# Shaping an antibody against an ArnR1-like winged helix domain

The target is an ArnR1-like winged helix-turn-helix domain-containing protein from Archaeoglobales, possibly just one domain of it: MPKKEKKSVLDYLDSYALQIMKPLKNGETTYSDLMIKSKLVRSNFNKRLGELLKLKLVRVAYSESKRRPFYSLTPAGKRILELLEEIERVYSEQVGELVNKQ

The starting binder is an antibody Fv: VH: EVQLVQSGGGLVQPGRSLRLSCTASGFTFSSYAMSWVRQAPGKGLEWVGFIRSKANSYTTEYAASVKGRFTISRDDSKSIAYLQMNSLKTEDTAVYYCTRGGGQLDYWGQGTLVTVSS VL: DVVMTQSPLSLPVTPGEPASISCRSSQSLVLDDGTNILDWYLQKPGQSPQLLIYLENNRASGVPDRFSGSGSGTDFTLKISRVEAEDVGVYYCMQNLEDSPPTFGPGTKVDIK

Computed backbone of the complex, before any changes:
């Protein structure tokens, strides 16, 4: 069988990944609400969400009290998001050139 | 440690009533739905119904086979889920399990045998 | 109601060998987000059921990585890469679509040869 080529996790941690992970800081959400909050079109959203699920930075599970799936950050996802936000904060404070904040 | 300890089973005649209890510990009971699943002797699993959390207004759903005869309730202050079984039929004979959740049923009680026979 | 079937209904196994269990539903279990609302349970002899896999391919807490789920739509598979003696019991798939009552498959009894 051909060997799978693995990329660094950093290859997947771009602005689209952040747009999906940031809304999950405050708890779990449905697919539709997450897509709206991410401000990504469906195709970009689906691709990046699928990668975040494979990387185990986001998980899907039934909620504690409902029979529908909800998305949330894993412990690793929470920690990585904190670090990514710290990178952005340091850059903004030290260089002040990141002008496309949304 | 999550635990669900069941009580209340037994032998009853058709048409009679029985109440099963499921006492929970090791988790925030009030945040979880609680489900009931039964298993007739030598048979597979059959979902009976569930009750949602307080945050979801304690709403319930039931299998068609028991709707109108069985009632699921809960007492969050005691961490107990109940299954009230009225108008019992011989086809209700089964081991009854309480389980945590309405989606993924991740913890199960030990089961309580209910035998409905004349 | 959604009808669930399983194949085989009886599966004799030798420890160390792989095993595969099929589950089929009468309706599609995939949601718009690609999530399949299909769970797997194991009931070991004399025990209560335990959750193995939820939402098609997610292992429950404490479930060894030799268990994996796959499939989509109406066809699903549970695989055990190397069967161990403690894996004997009856395996049930369950659909849990929000708009219908949950239903279980008939079970697949896994036994040592």
């Amino acid at each position: 069988m051909p060997k799978k080529e693995k990329k660094s996790v950093l290859d997947y941690l771009d602005s689209y990944a952040l747009q999906i992970m940031k809304p999950l800081k405050n708890g779990e959400t449905t697919y539709s609400d997450l897509m709206i909050k991410s401000k990504l079109v469906r195709s970009n959203f689906n691709k990046r969400l699928g990668e975040l699920l494979k990387l185990k930075l986001v998980r899907v599970a039934y909620s504690e009290s409902k029979r529908r799936p909800f998305y949330s950050l894993t412990p690793a996802g929470k920690r990585i998001l904190e670090l990514l936000e710290e990178i952005e904060r340091v850059y903004s404070e030290q260089v002040g050139e990141l002008v496309n904040k949304q | 440690e999550v635990q669900l300890v069941q009580s209340g089973g037994g032998l009853v005649q058709p048409g009679r009533s029985l109440r099963l209890s499921c006492t929970a510990s090791g988790f925030t009971f009030s945040s979880y739905a609680m489900s009931w699943v039964r298993q007739a002797p030598g048979k597979g699993l059959e979902w009976v119904g569930f009750i949602r959390s307080k945050a979801n207004s304690y709403t319930t759903e039931y299998a068609a086979s028991v709707k109108g005869r069985f009632t699921i309730s809960r007492d969050d202050s005691k961490s107990i889920a109940y299954l009230q079984m009225n108008s019992l039929k011989t086809e209700d004979t089964a081991v009854y399990y309480c389980t945590r959740g309405g989606g993924q049923l991740d913890y199960w009680g030990q089961g309580t045998l209910v035998t409905v026979s004349s | 109601d959604v009808v669930m079937t399983q194949s085989p209904l009886s599966l004799p196994v030798t420890p160390g060998e792989p095993a595969s269990i099929s589950c089929r539903s009468s309706q599609s279990l995939v949601l718009d987000d690609g999530t399949n609302i299909l769970d797997w349970y194991l009931q070991k002899p004399g025990q209560s059921p335990q959750l193995l896999i939820y939402l098609e391919n997610n292992r429950a807490s404490g479930v060894p990585d030799r268990f994996s789920g796959s499939g989509s739509g109406t066809d699903f598979t549970l695989k055990i890469s190397r069967v161990e003696a403690e894996d004997v019991g009856v395996y049930y798939c369950m659909q849990n679509l929000e708009d219908s009552p949950p239903t279980f498959g008939p079970g697949t009894k896994v036994d040592i040869k």

The site centers on two target strands, carrying V60, A61, Y62, P69 and Y71, and the charged loop between them, E64 to R68. Helices lie alongside, one contributing Y31. Binder residues always carry VH or VL and are numbered sequentially along each chain, while unprefixed residues belong to the target. Every structure and binding change here is a computational prediction, not an observation.

## CDR-L1 and the heavy-chain loops

Do VH S31R, VL D33Y, VL T35V and VL I37V together raise affinity? Yes, predicted affinity improves, and this candidate becomes the working design. VH R31 forms a salt bridge with E64, which the serine hardly reached. VL Y33 keeps the contact with Y31 and adds N46, while VL V35 stays against P69, although both positions give up hydrogen bonds to Y71. VL V37 draws back from Y62 and P69. No single edit can take the credit.

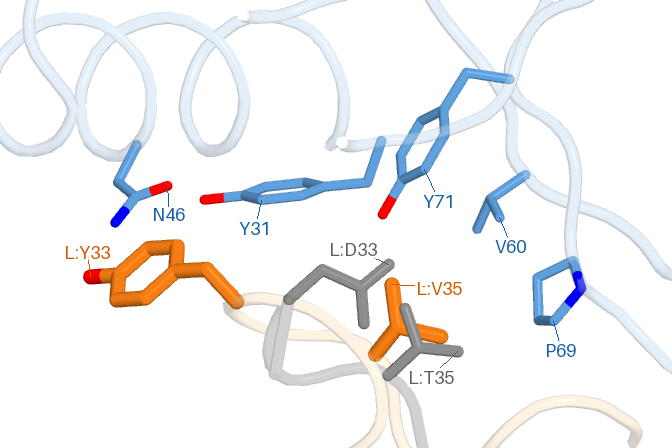
VL D33Y and VL T35V near Y31, N46, P69 and Y71, with old side chains in gray, new ones in orange and target residues in blue. Each close-up shows one of several predicted models, with close polar atoms joined by dashes; the description keeps to bonds found in a majority of the models.

Does VH N56A make the association less stable? No, predicted stability is about the same, so the working design stays. The asparagine hydrogen-bonds to S65 and rests on K66, whereas alanine holds neither. VH S53 also loses its bonds to S65, which suggests that these polar contacts contribute little on balance.

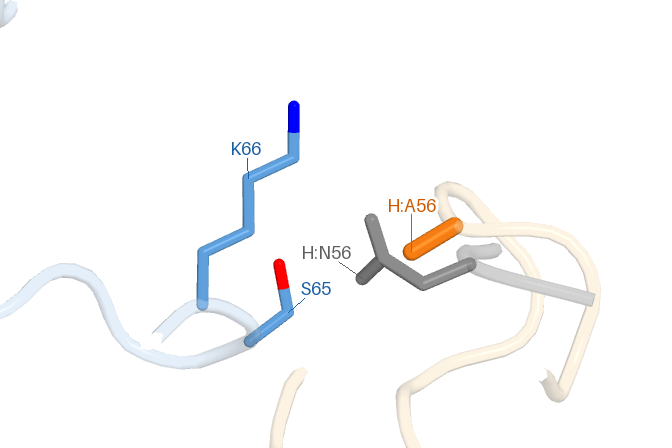
VH N56A beside S65 and K66.

## Around Y62 and the charged loop

Is the VL N96Y variant worse at binding than the working design? Yes, it is predicted to be far worse. The asparagine in CDR-L3 both lies against Y62 and hydrogen-bonds to R67. The variant cannot be placed reliably on the target, so its contacts are unknown, but a ring may be too large for this spot.

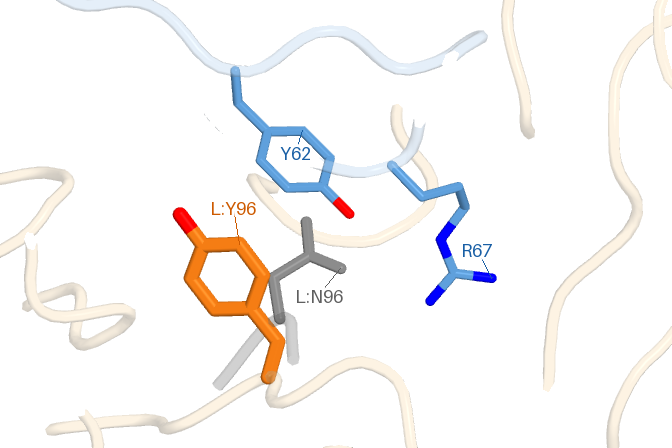
VL N96Y with Y62 and R67.

Are VH Y32H, VH F50D, VL V35F and VL L38W a gain-of-affinity combination? No, computed affinity falls sharply. VH H32 still meets E64, but VH D50 scarcely reaches R67, despite its complementary charge, where phenylalanine lay against the arginine. VL F35 trades P69 for V60 and Y71, and VL W38, like the leucine, only grazes Y62. Losing the aromatic surface against R67 is one possible cost among several.

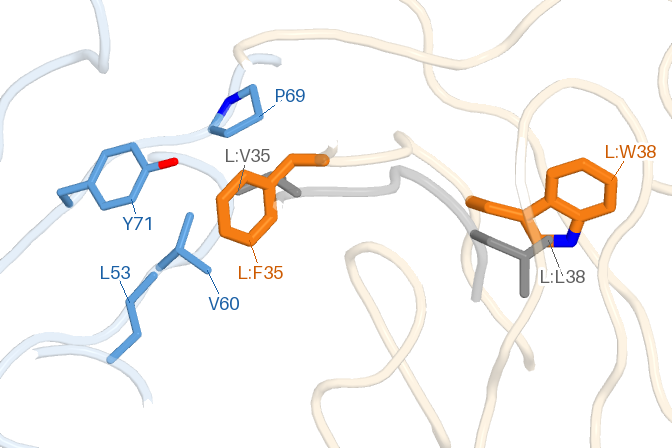
VL V35F and VL L38W, shown with L53, V60, P69 and Y71.

Does VL P102L destabilize the complex? No, modelled stability hardly changes, and the proline stays. Both side chains sit against R67, so either nonpolar group seems able to do this job.

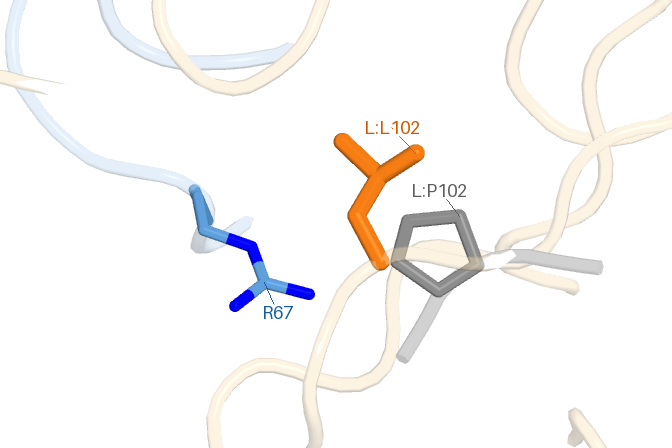
VL P102L beside R67.

Does a candidate with VL L31M, VL D39L, VL N96Q and VL E98P bind worse than the working design? Yes, the prediction is much worse, and no dependable arrangement of the complex emerges. The original residues touch P69, Y62, R67 and R68. Leucine cannot reproduce the hydrogen bond from VL D39 to Y62, nor proline the salt bridge from VL E98 to R68, but the cause cannot be narrowed to one edit.

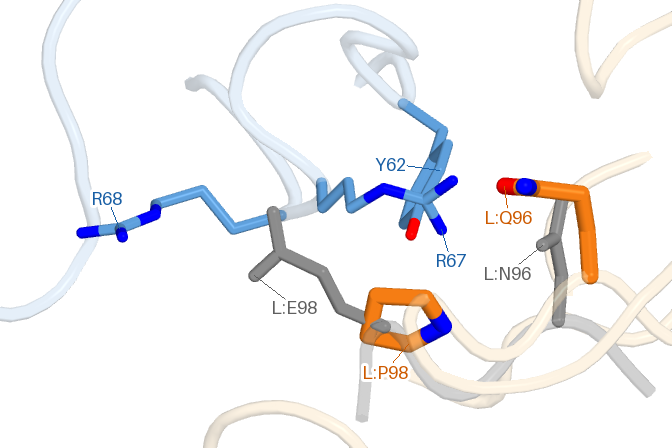
VL E98P and VL N96Q with Y62, R67 and R68.

Is VH A33K a gain-of-affinity substitution? No, it greatly reduces predicted affinity. The alanine nestles against S65 while its backbone hydrogen-bonds to the backbone of E64. Lysine might seem a good partner for that glutamate, yet the variant's placement is uncertain. Such a close backbone approach probably leaves little room for a long side chain.

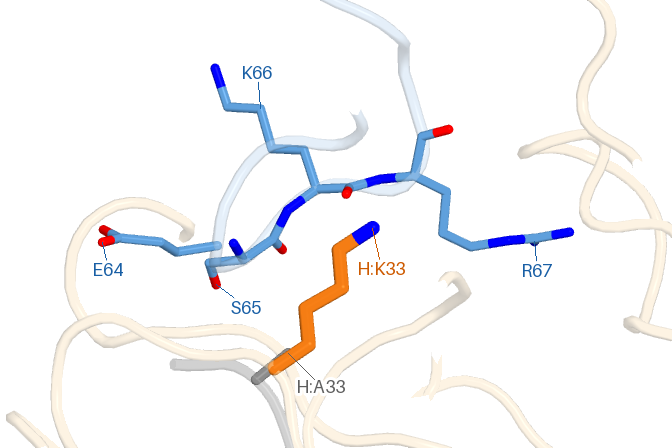
VH A33K laid onto the earlier design's pose, with E64, S65, K66 and R67.

## The light chain and the strands

Does VL L31V make the association less stable? No, it is predicted to become more stable, and the edit joins the working design. Valine keeps the leucine's contact with P69. Nearby, VL D32 settles against Y71 and VL V37 against Y62, though VL L55 leaves P69. The shorter side chain may let CDR-L1 sit more snugly on the strands.

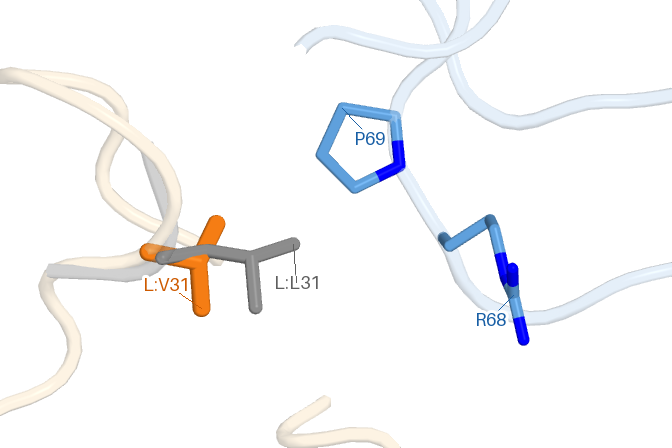
VL L31V near R68 and P69.

Is the VL V35Y variant a poorer binder than the working design? Yes, far poorer in the model. Tyrosine exchanges the valine's P69 contact for V60 and Y71, even hydrogen-bonding to the latter. Meanwhile VL D32 loses its hold on both Y31 and Y71. The ring seems to gain its contacts at a neighbor's expense, and the earlier phenylalanine here also belonged to a candidate that fared badly.

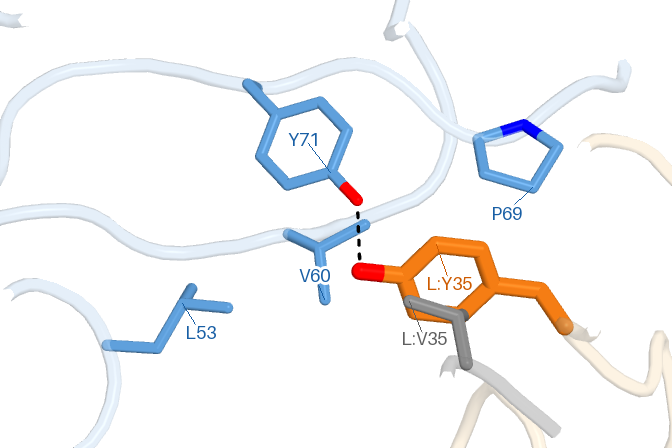
VL V35Y among L53, V60, P69 and Y71.

Does VL D39W increase affinity? No, expected affinity drops steeply. Tryptophan still lies against Y62 but lacks the aspartate's hydrogen bond. The heavy chain's contacts change too: VH Y32 and VH A33 let go of the target loop, VH G102 and VH G103 bond to E64 instead, and VH R52 comes close to the like-charged R67. The bulky ring appears to disturb the fit well beyond its own position.

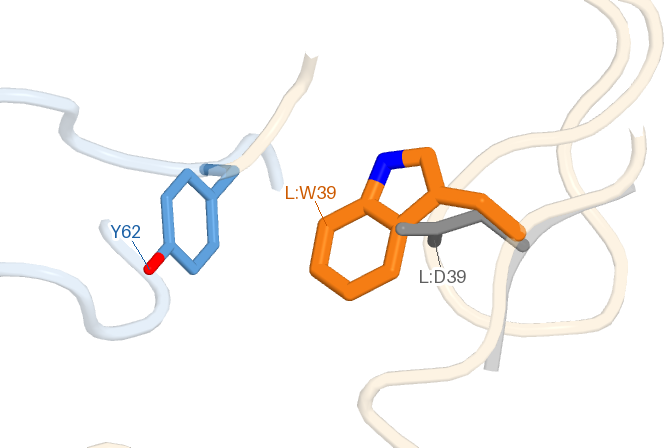
VL D39W beside Y62.

Does VH Q104L make the complex less stable? Yes, computed stability declines. Glutamine, in CDR-H3, rests on Y62 and hydrogen-bonds to its backbone. Leucine preserves only the packing, and VL V37 also slips off Y62. Nonpolar contact alone apparently cannot replace that bond.

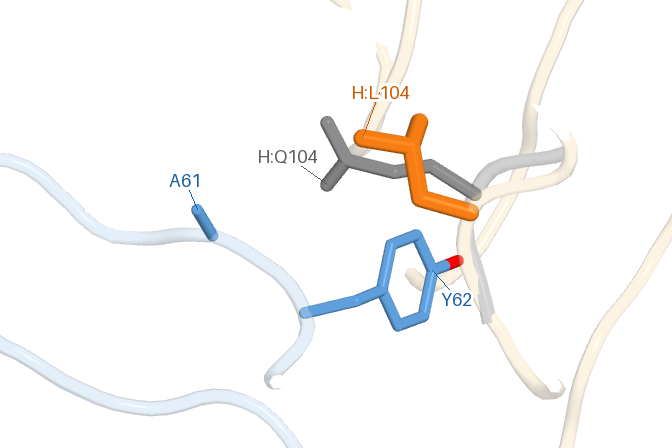
VH Q104L with A61 and Y62.

Is the VL V31T variant worse at binding than the working design? Yes, it is predicted to be worse. Threonine resembles valine in shape but swaps a methyl group for a hydroxyl, and it makes no lasting contact with P69. VL D32 loses Y71 and VL V37 loses Y62. Taken with the leucine result, this suggests that the position needs to be both compact and nonpolar.

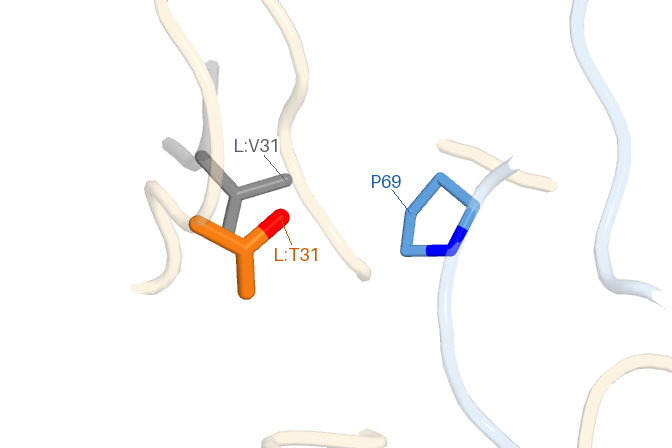
VL V31T beside P69.

Is VL V37Y a gain-of-affinity edit? No, it lowers modelled affinity. Tyrosine touches both Y62 and P69, where valine meets only Y62. However, VL V31 loses P69 and VH S53 loses its bonds to S65. As at VL position 35, a ring may crowd its neighbors.

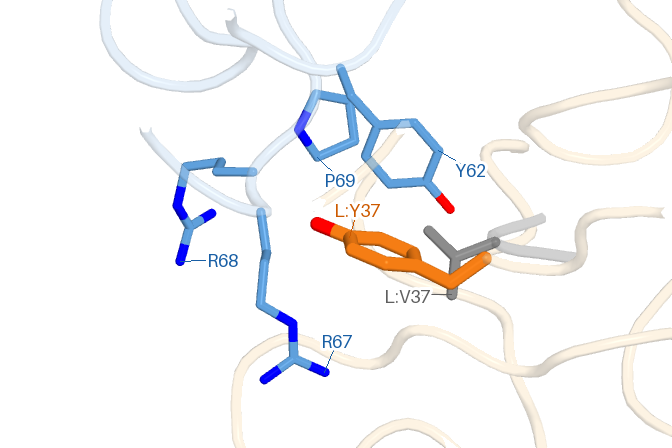
VL V37Y among Y62, R67, R68 and P69.

## From the helices across to the loop

Does VL G34I make the association less stable? No, predicted stability rises, and the edit is carried forward. Glycine has no regular target contact, whereas isoleucine reaches L49 on a helix. VL Y33 now also packs against R42 and hydrogen-bonds to it, and VL V35 meets Y71. Added bulk probably helps here because it covers an unused hydrophobic patch.

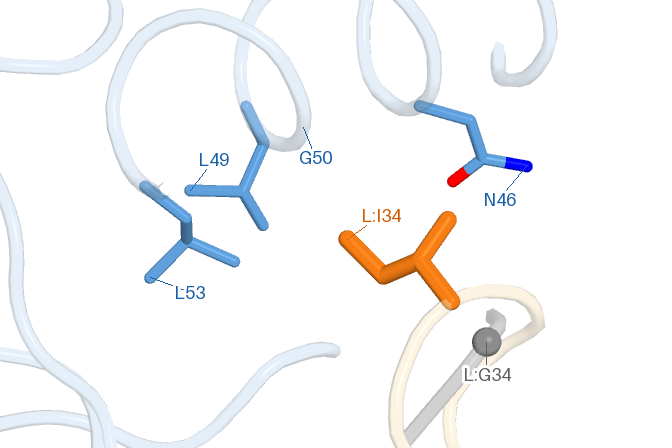
VL G34I near N46, L49, G50 and L53.

Is a candidate with VH R52K, VH S53T, VL D32Y and VL V37I worse at binding than the working design? Yes, by a wide predicted margin. VH K52 gains contact with K66 and VL I37 keeps Y62, but VH T53 touches S65 without the serine's hydrogen bonds. VL Y32 retains Y31 and trades Y71, including its hydrogen bond, for P69. Elsewhere, VH Q104 loses its bond to the Y62 backbone and VL V31 leaves P69. Both losses echo earlier setbacks, though the four edits cannot be separated.

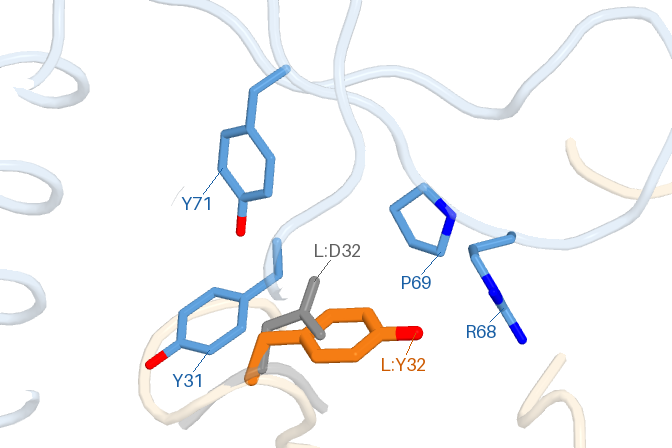
VL D32Y with Y31, R68, P69 and Y71.

Is VL L55D a gain-of-affinity substitution? No, predicted affinity is greatly reduced. This CDR-L2 leucine covers V60, A61 and Y62, while aspartate merely brushes V60. The salt bridge from VH R31 to E64 also disappears. A short, charged side chain is likely a poor match for this largely nonpolar stretch.

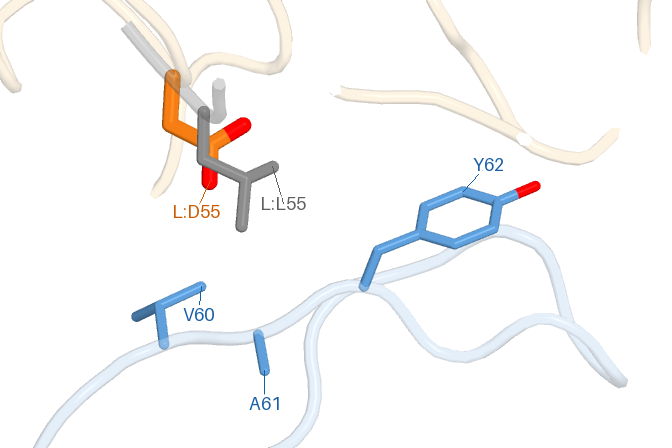
VL L55D beside V60, A61 and Y62.

Do VH A33Q, VH Q104F, VL L38N and VL N96Y together destabilize the association? Yes, it becomes much less stable in the model. VH Q33 hydrogen-bonds to E64 but gives up the alanine's S65 contact, and VH R31 loses its salt bridge. VH F104 and VL Y96 both lie against Y62, and the tyrosine bonds to it, yet the glutamine's bond to the Y62 backbone and the asparagine's bond to R67 are gone. VL N38 loses the leucine's faint touch on Y62. Three of these positions have already suffered from single edits, so several changes may contribute.

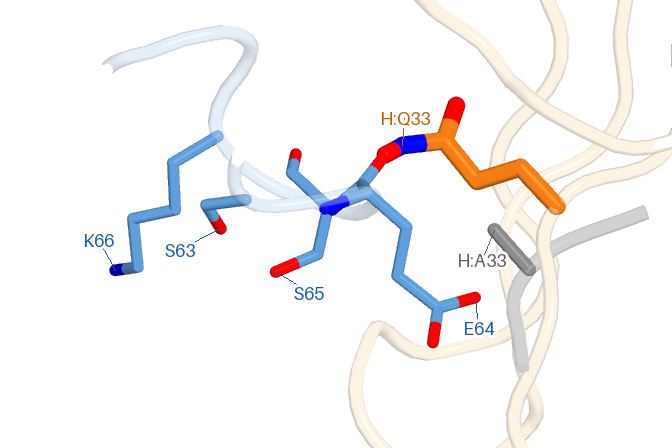
VH A33Q with S63, E64, S65 and K66.

## The interface as a whole

The best design carries VH S31R with VL L31V, D33Y, G34I, T35V and I37V. It is predicted to bind far better than the start, with a confidently modelled interface: VH: EVQLVQSGGGLVQPGRSLRLSCTASGFTFSRYAMSWVRQAPGKGLEWVGFIRSKANSYTTEYAASVKGRFTISRDDSKSIAYLQMNSLKTEDTAVYYCTRGGGQLDYWGQGTLVTVSS VL: DVVMTQSPLSLPVTPGEPASISCRSSQSLVVDYIVNVLDWYLQKPGQSPQLLIYLENNRASGVPDRFSGSGSGTDFTLKISRVEAEDVGVYYCMQNLEDSPPTFGPGTKVDIK

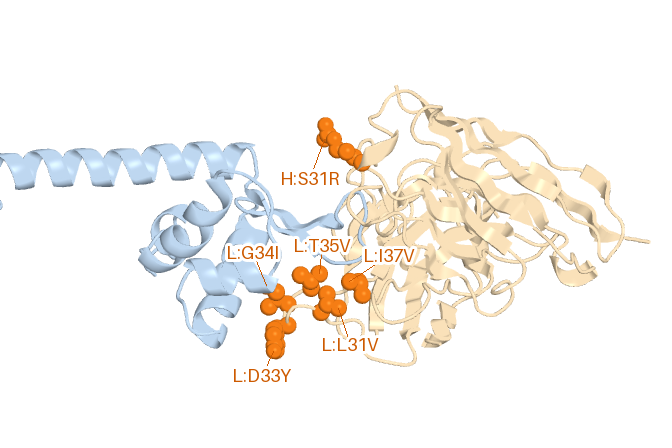
The final complex, with the target in pale blue, the binder in pale orange and side chains that differ from the start as orange spheres.

On the strands, the predictions favor nonpolar contact combined with well-placed hydrogen bonds. Y62 is the hub, with polar VL D39, VL N96 and VH Q104 around it and hydrophobic VL L55 spanning V60 to Y62. Compact valines suit VL positions 31, 35 and 37, and VL D32 bonds to Y71. Toward the helices there is room for more, with VL I34 on L49 and VL Y33 against Y31, R42 and N46.

At the target loop, the favored design keeps VH A33 small for the backbone pairing with E64. It matches charges through VH R31 with E64, VH E61 with R67, and VL E98 with R68, while VH F50 and the CDR-L3 backbone also hold R67. VH position 56 and VL position 102 each tolerate the edit tried.

The predictions argue against aromatic rings at VL positions 35, 37, 39 and 96, a long side chain at VH position 33, polar replacements at VL positions 31 and 55, and giving up the hydrogen bond from VH Q104 to the Y62 backbone.